Client: A tryptophan sits in a target loop, beside a helix bearing leucines and charged residues. This site belongs to an M67 family metallopeptidase from Halodesulfurarchaeum sp., possibly just one domain, and the binder is a helical minibinder of 71 residues.

The target sequence: MQLAASVRESIVEHALEAAPKEACGLLGGRTGPPATVQDSIRTPNVASTPTRRFEIDPEALLAGRETFIEKGVELIGFYHSHPNGPNEPSATDLDTARWTDTYTVIVSLSGSEPEIGAWLFTGEAFEPKQIAVQTKPTDGDST

The starting binder: RAALYRWFAYLIRRVRRVPDPEARRRRLEAGKEDIYNLYQQYAARRRLEGARISREEFERLFREFLRSLRR

Consultant: All structures and binding outcomes here are computed predictions, with no assay behind them. Mutations are in the binder, and each trial is compared with the template, the best design so far.

Client: What does R14I+A30V+Y42I do?

Consultant: It is predicted to weaken binding greatly. In the template, Arg14 forms a salt bridge with the target's Glu66, Ala30 meets its Arg65, and Tyr42 lies against its Glu55 and Pro58 while hydrogen bonding to its Ile56 backbone. Isoleucines cannot supply those polar links, but the variant has no reliable placement, and no single mutation can be blamed.

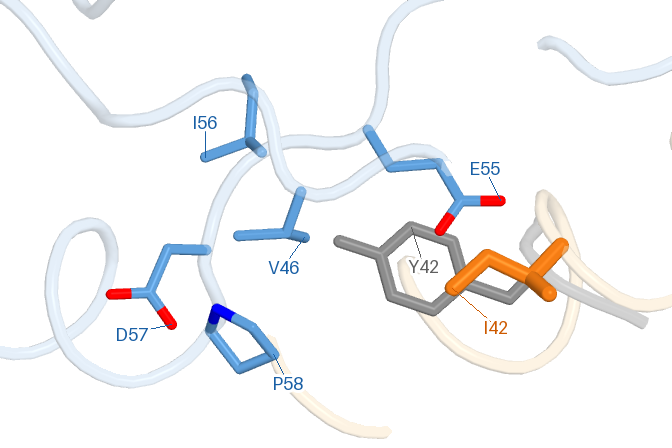
Y42I overlaid on the earlier pose near the target's Glu55, Ile56 and Pro58, with the old side chain gray, the new one orange and target residues blue. Each close-up shows one of several predicted models, with close polar atoms joined by dashes; the text follows the consensus of the predictions, so the two can differ.

Client: And Q41M, in helix 2?

Consultant: Predicted affinity is essentially unchanged. Gln41 hydrogen bonds to the target's Thr96 backbone, whereas methionine rests against its Thr96 and Trp99. Nonpolar contact may offset the lost bond. The template stays.

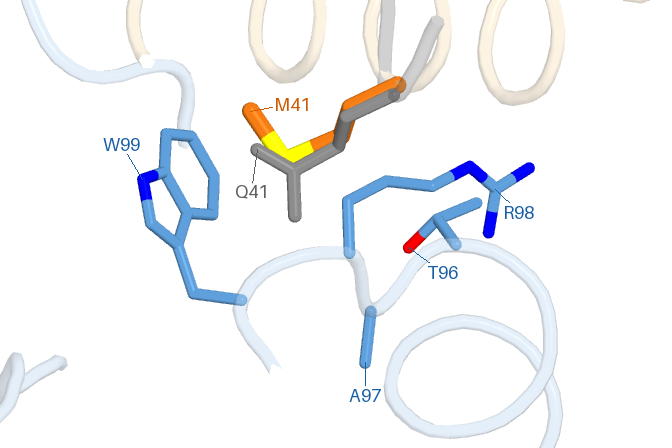
Q41M beside the target's Thr96 and Trp99.

Client: How about W7M, in helix 1?

Consultant: This is a better predicted binder and becomes the template. Trp7 contacts the target's Pro58, while Met7 also reaches its Glu59 and Leu62. A flexible chain may fit this helical surface more easily than a rigid ring. The binder's Asp34 also gains a hydrogen bond to the target's Trp99, though Tyr42 loses its bond to the target backbone.

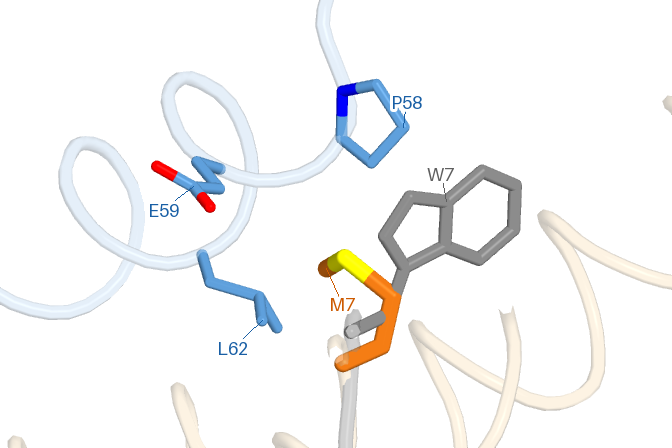
W7M with the target's Pro58, Glu59 and Leu62.

Client: What happens with A30I?

Consultant: Predicted affinity increases, so Ile30 is carried forward. Alanine only grazes the target's Arg65, whereas isoleucine settles against it, probably using the hydrocarbon stretch of the arginine as a nonpolar surface. The binder's Gln41 gains a hydrogen bond to the target's Trp99, while Met7 gives up its added contacts.

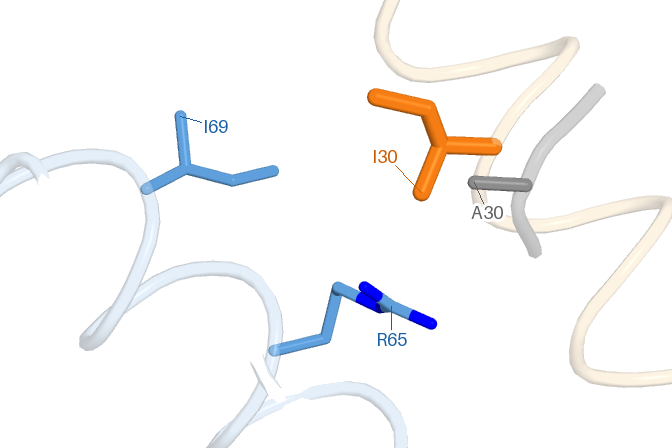
A30I near the target's Arg65 and Ile69.

Client: What about R27Q+I30K+Q41E?

Consultant: It is expected to reduce affinity sharply, and the model cannot place the binder with confidence. Arg27 normally lies against the target's Ile69 and pairs with its Glu70, a salt bridge glutamine cannot make. Lys30 might repel the target's Arg65, and Glu41 alters a side chain that meets its Arg98 and Trp99. Their shares cannot be separated.

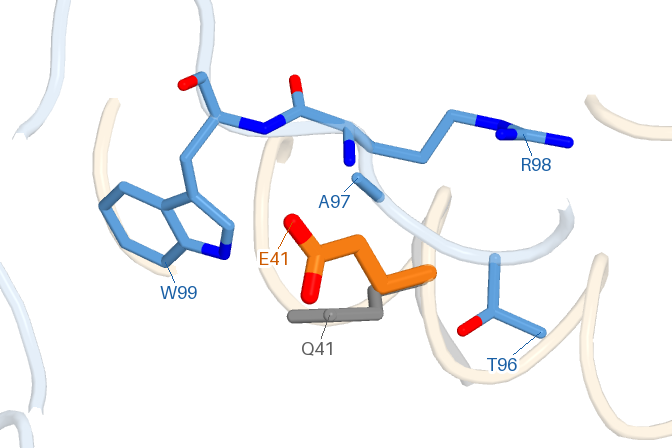
Q41E superimposed on the earlier pose by the target's Thr96, Arg98 and Trp99.

Client: How does Y42N fare?

Consultant: It is a poorer predicted binder. Tyr42 now only brushes the target's Glu55, and asparagine actually makes fuller contact, so the local picture does not explain the result. Indirect effects may matter: the binder's Gln41 loses its bond to the target's Trp99, and the binder's Arg52 approaches the like-charged Arg98 of the target.

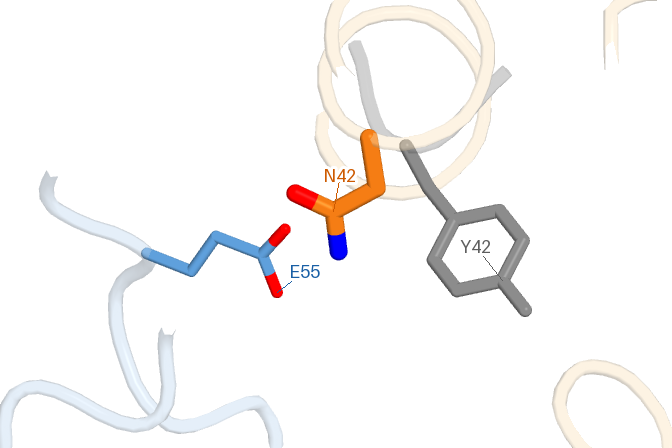
Y42N next to the target's Glu55.

Client: And R13I, in helix 1?

Consultant: That is predicted to be harmful. Arg13 skims the target's Glu59, while isoleucine has no lasting contact. A positive charge may be useful near this acidic residue even without a salt bridge. The binder's Tyr10 and Asp34 also slip off the target's Leu62.

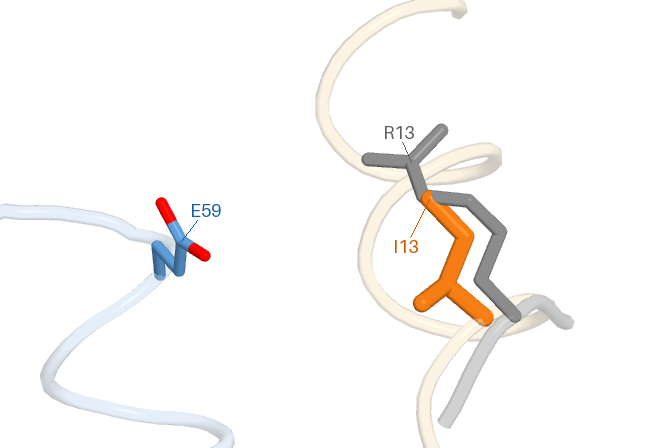
R13I near the target's Glu59.

Client: What comes of Y10Q+D34N+L38K?

Consultant: Predicted affinity decreases steeply, with no dependable binding arrangement. In the template, Tyr10 covers the target's Glu59 and Leu62, Asp34 pairs with its Arg65, and Leu38 nestles among its Pro58, Leu61 and Trp99. Burying lysine in that nonpolar patch is probably costly, but the mutations are only judged together.

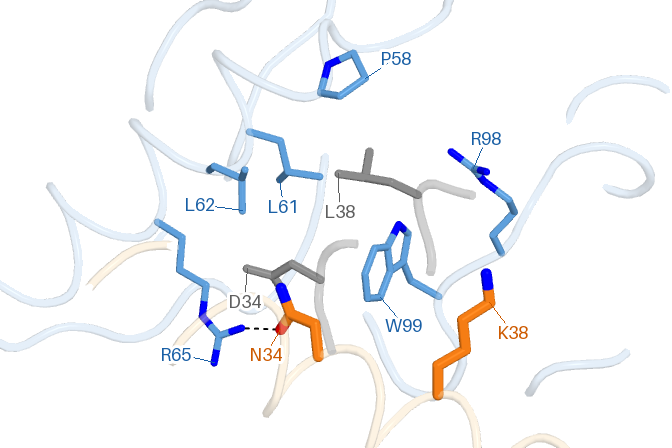
D34N and L38K amid the target's Pro58, Leu61, Leu62, Arg65 and Trp99.

Client: And D34N alone?

Consultant: It too is predicted to weaken binding greatly, again leaving the placement uncertain. Asp34 fits against the target's Leu61, Leu62 and Trp99 while forming the salt bridge to its Arg65. Asparagine has nearly the same shape but no charge, which suggests the ion pair matters. This mutation could by itself account for the previous result.

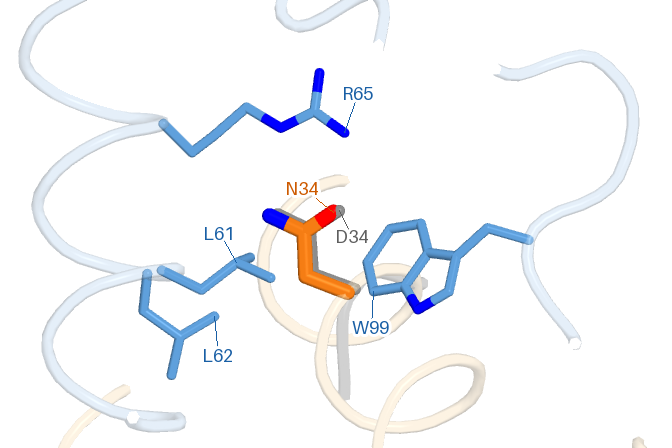
D34N laid over the earlier pose, with the target's Leu61, Leu62, Arg65 and Trp99.

Client: What does M7V+I30L+G31A give?

Consultant: A much poorer predicted binder. Val7 loses methionine's contact with the target's Pro58. Leu30 still meets the target's Arg65, and Ala31, like glycine, only grazes its Leu62. The binder's Leu38 also leaves the target's Leu61. Valine may be too short, or the helix 2 mutations may shift the fit; this trial cannot say which.

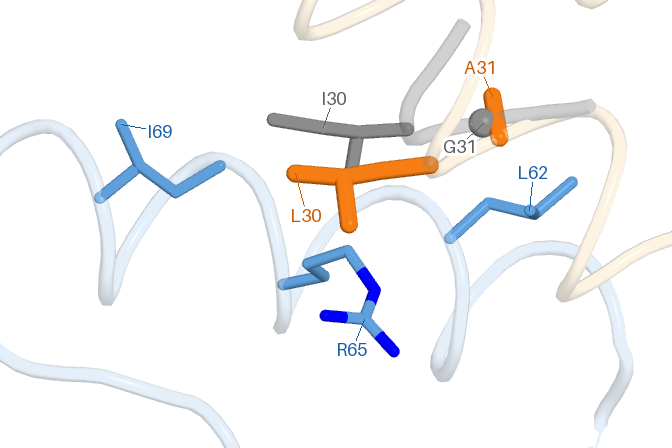
I30L and G31A facing the target's Leu62, Arg65 and Ile69.

Client: How about Y10N?

Consultant: It is expected to reduce affinity. The tyrosine ring lies across the target's Glu59 and Leu62, whereas asparagine keeps only a faint touch on Glu59. A small polar side chain probably leaves that leucine less well covered.

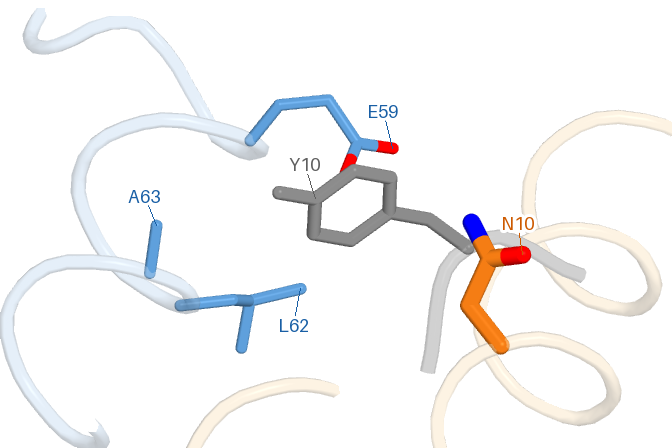
Y10N by the target's Glu59, Leu62 and Ala63.

Client: And Y10F?

Consultant: This is predicted to strengthen binding, and it joins the template. Phenylalanine keeps the contacts with the target's Glu59 and Leu62, so the ring seems to be the useful part. Dropping the hydroxyl may lower the cost of shedding water, although no new contact explains the gain.

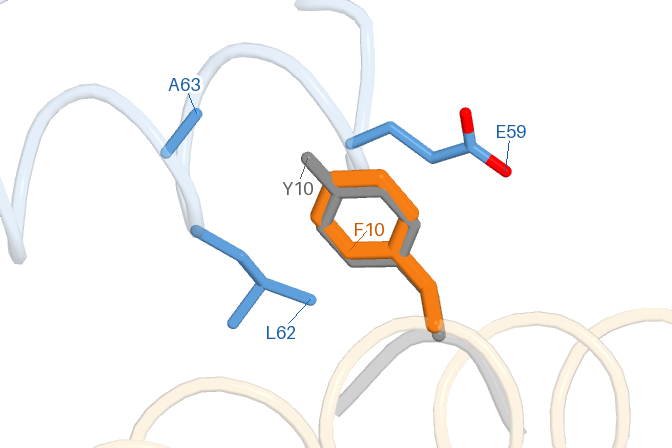
Y10F against the target's Glu59, Leu62 and Ala63.

Client: What is the effect of R46N?

Consultant: Predicted affinity decreases substantially. Arg46 forms a salt bridge with the target's Glu55, which the short asparagine scarcely reaches. Losing a firm polar link at this end of helix 2 may loosen the rest, since the binder's Leu38 also parts from the target's Leu62.

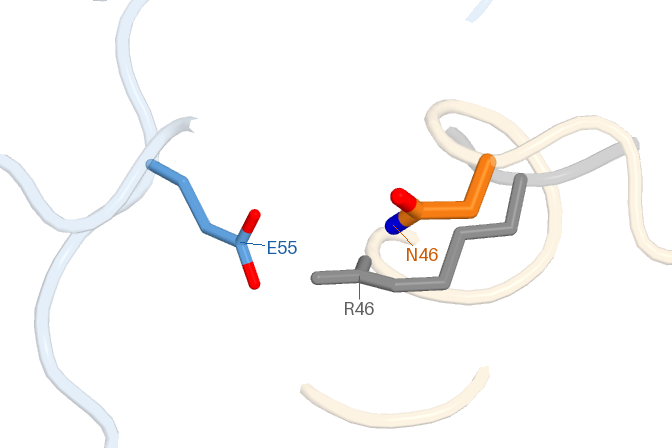
R46N opposite the target's Glu55.

Client: And D34A?

Consultant: It is predicted to be very harmful. Aspartate's salt bridge to the target's Arg65 disappears, and alanine makes only glancing contact with that residue and the target's Leu62 and Trp99. Together with D34N, this points to a need for negative charge here.

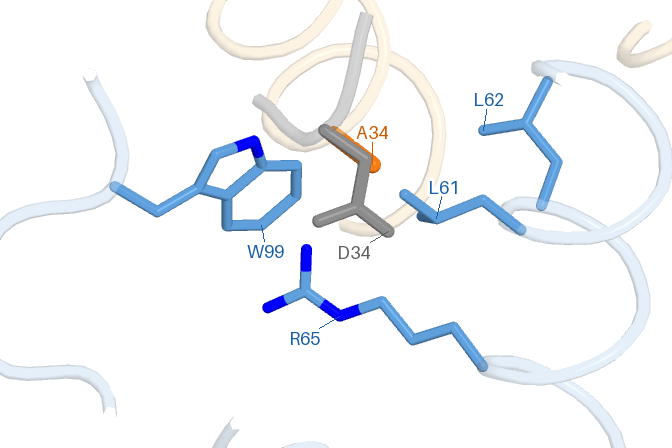
D34A among the target's Leu61, Leu62, Arg65 and Trp99.

Client: What about A43L+R45N+R71Q?

Consultant: The combination is expected to enhance affinity, and all three mutations enter the template. Asn45 keeps arginine's contacts with the target's Glu55 and Thr96 but loses the hydrogen bond to its Phe54 backbone. Positions 43 and 71 have no stable target contact before or after. The binder's Glu49 gains a salt bridge to the target's Arg98, which may help, but no mutation can be credited individually.

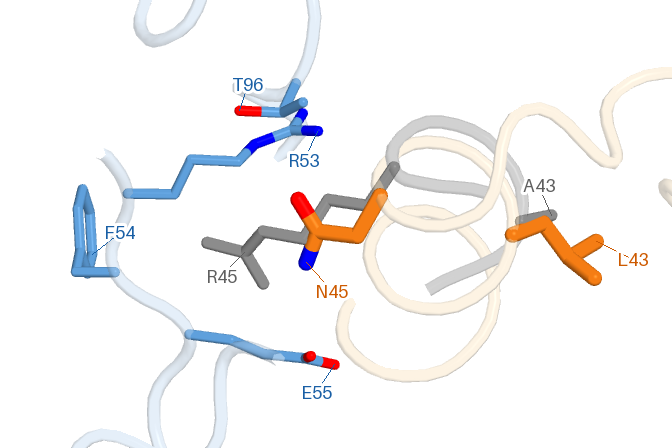
R45N and A43L near the target's Arg53, Phe54, Glu55 and Thr96.

Client: How does L69V, in helix 3, turn out?

Consultant: It is predicted to be harmless, with no clear gain, so the template stays. Neither side chain engages the target, which probably explains the tolerance.

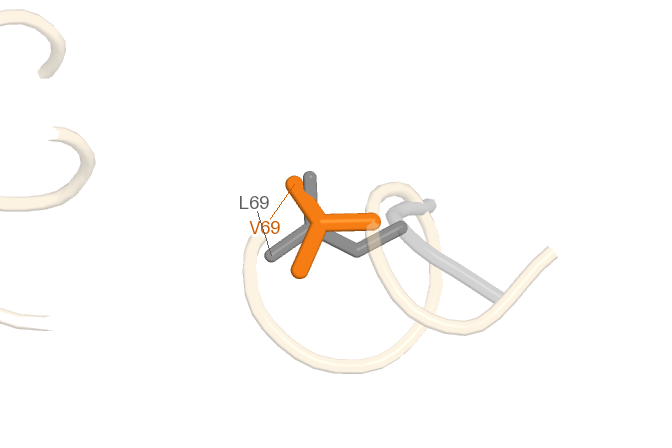
L69V, with no target residue close enough to draw.

Client: And A51E, in the loop after helix 2?

Consultant: Predicted affinity holds about steady, and the mutation is not kept. Neither alanine nor glutamate makes lasting contact, so the added charge apparently finds no partner on the target.

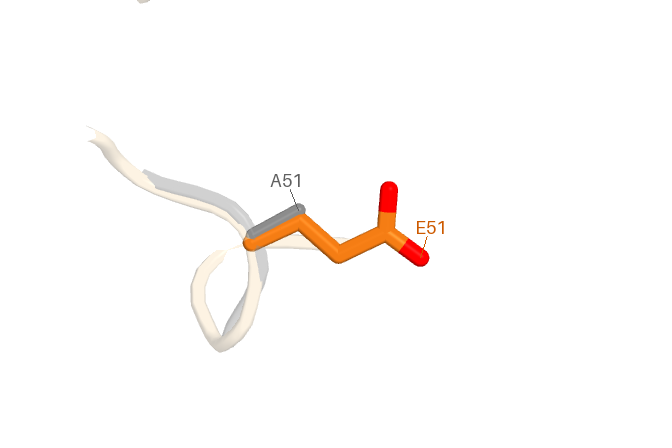
A51E, with no target residue in drawing range.

Client: What does F8M do?

Consultant: It is an equally good predicted binder, more or less, and Phe8 stays. Although next to Met7 in helix 1, position 8 has no consistent target contact with either side chain.

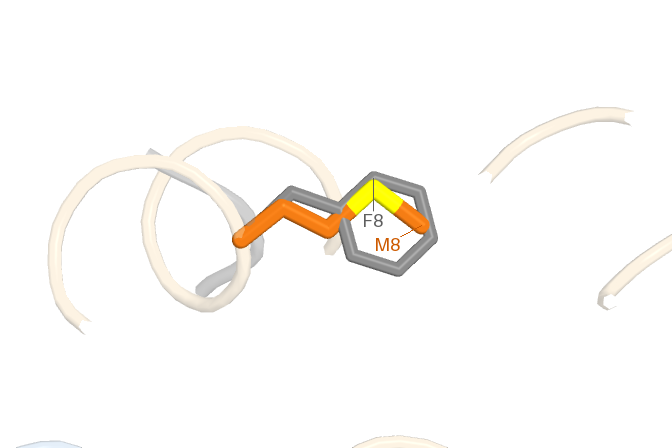
F8M, without any target residue near enough to show.

Client: And Q40N+R46H+L48E?

Consultant: Predicted affinity hardly moves, and the template stands. Asn40 meets the target's Arg98 as glutamine does, and position 48 stays off the interface. His46 replaces the salt bridge to the target's Glu55 with a hydrogen bond and close contact. Holding that glutamate may therefore not require arginine, though the accompanying mutations could mask a cost.

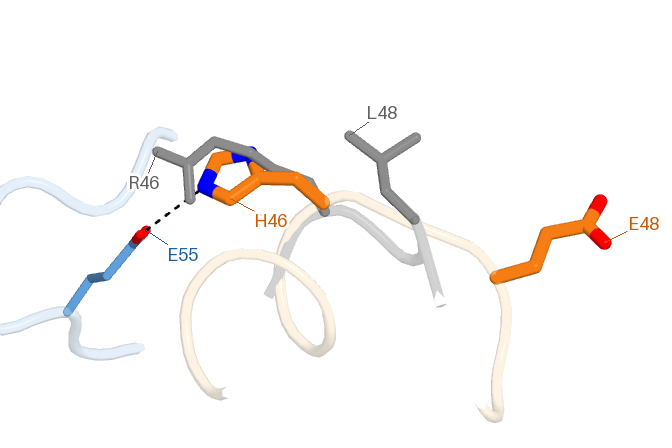
R46H and L48E, with the target's Glu55.

Client: Which design is best overall?

Consultant: The one carrying W7M+Y10F+A30I+A43L+R45N+R71Q. It is a far better predicted binder than the start, and its interface is modelled with confidence.

Its sequence: RAALYRMFAFLIRRVRRVPDPEARRRRLEIGKEDIYNLYQQYLANRRLEGARISREEFERLFREFLRSLRQ

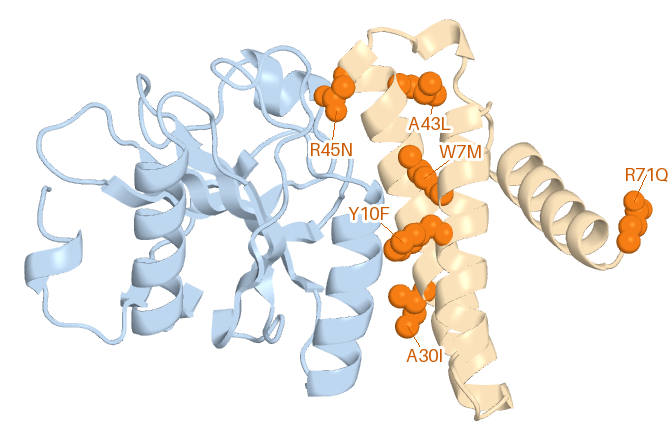
The final complex, with the target pale blue, the binder pale orange and side chains that differ from the start as orange spheres.

Client: So what does this target want from a binder?

Consultant: The predictions favor a nonpolar center held by polar links. Along helix 2, they favor Asp34 opposite the target's Arg65, isoleucine over alanine at 30 against the same arginine, and a residue at 46 that firmly engages the target's Glu55: arginine, or possibly histidine. The binder's Leu38 fills the patch formed by the target's Pro58, Leu61, Leu62 and Trp99, though it is never changed alone. Position 41 accepts glutamine or methionine beside that tryptophan.

On helix 1, they favor methionine at 7 against the target's Pro58 and an aromatic ring at 10, preferably phenylalanine, over its Leu62. The binder's Arg14, Arg27 and Glu49 add modelled salt bridges to the target's Glu66, Glu70 and Arg98 respectively, whose separate value is untested.

The predictions argue against neutralizing the binder's Asp34, placing asparagine at 10, 42 or 46, or replacing Arg13 with isoleucine. The mutations tried away from the interface, at 8, 51 and 69, make little predicted difference.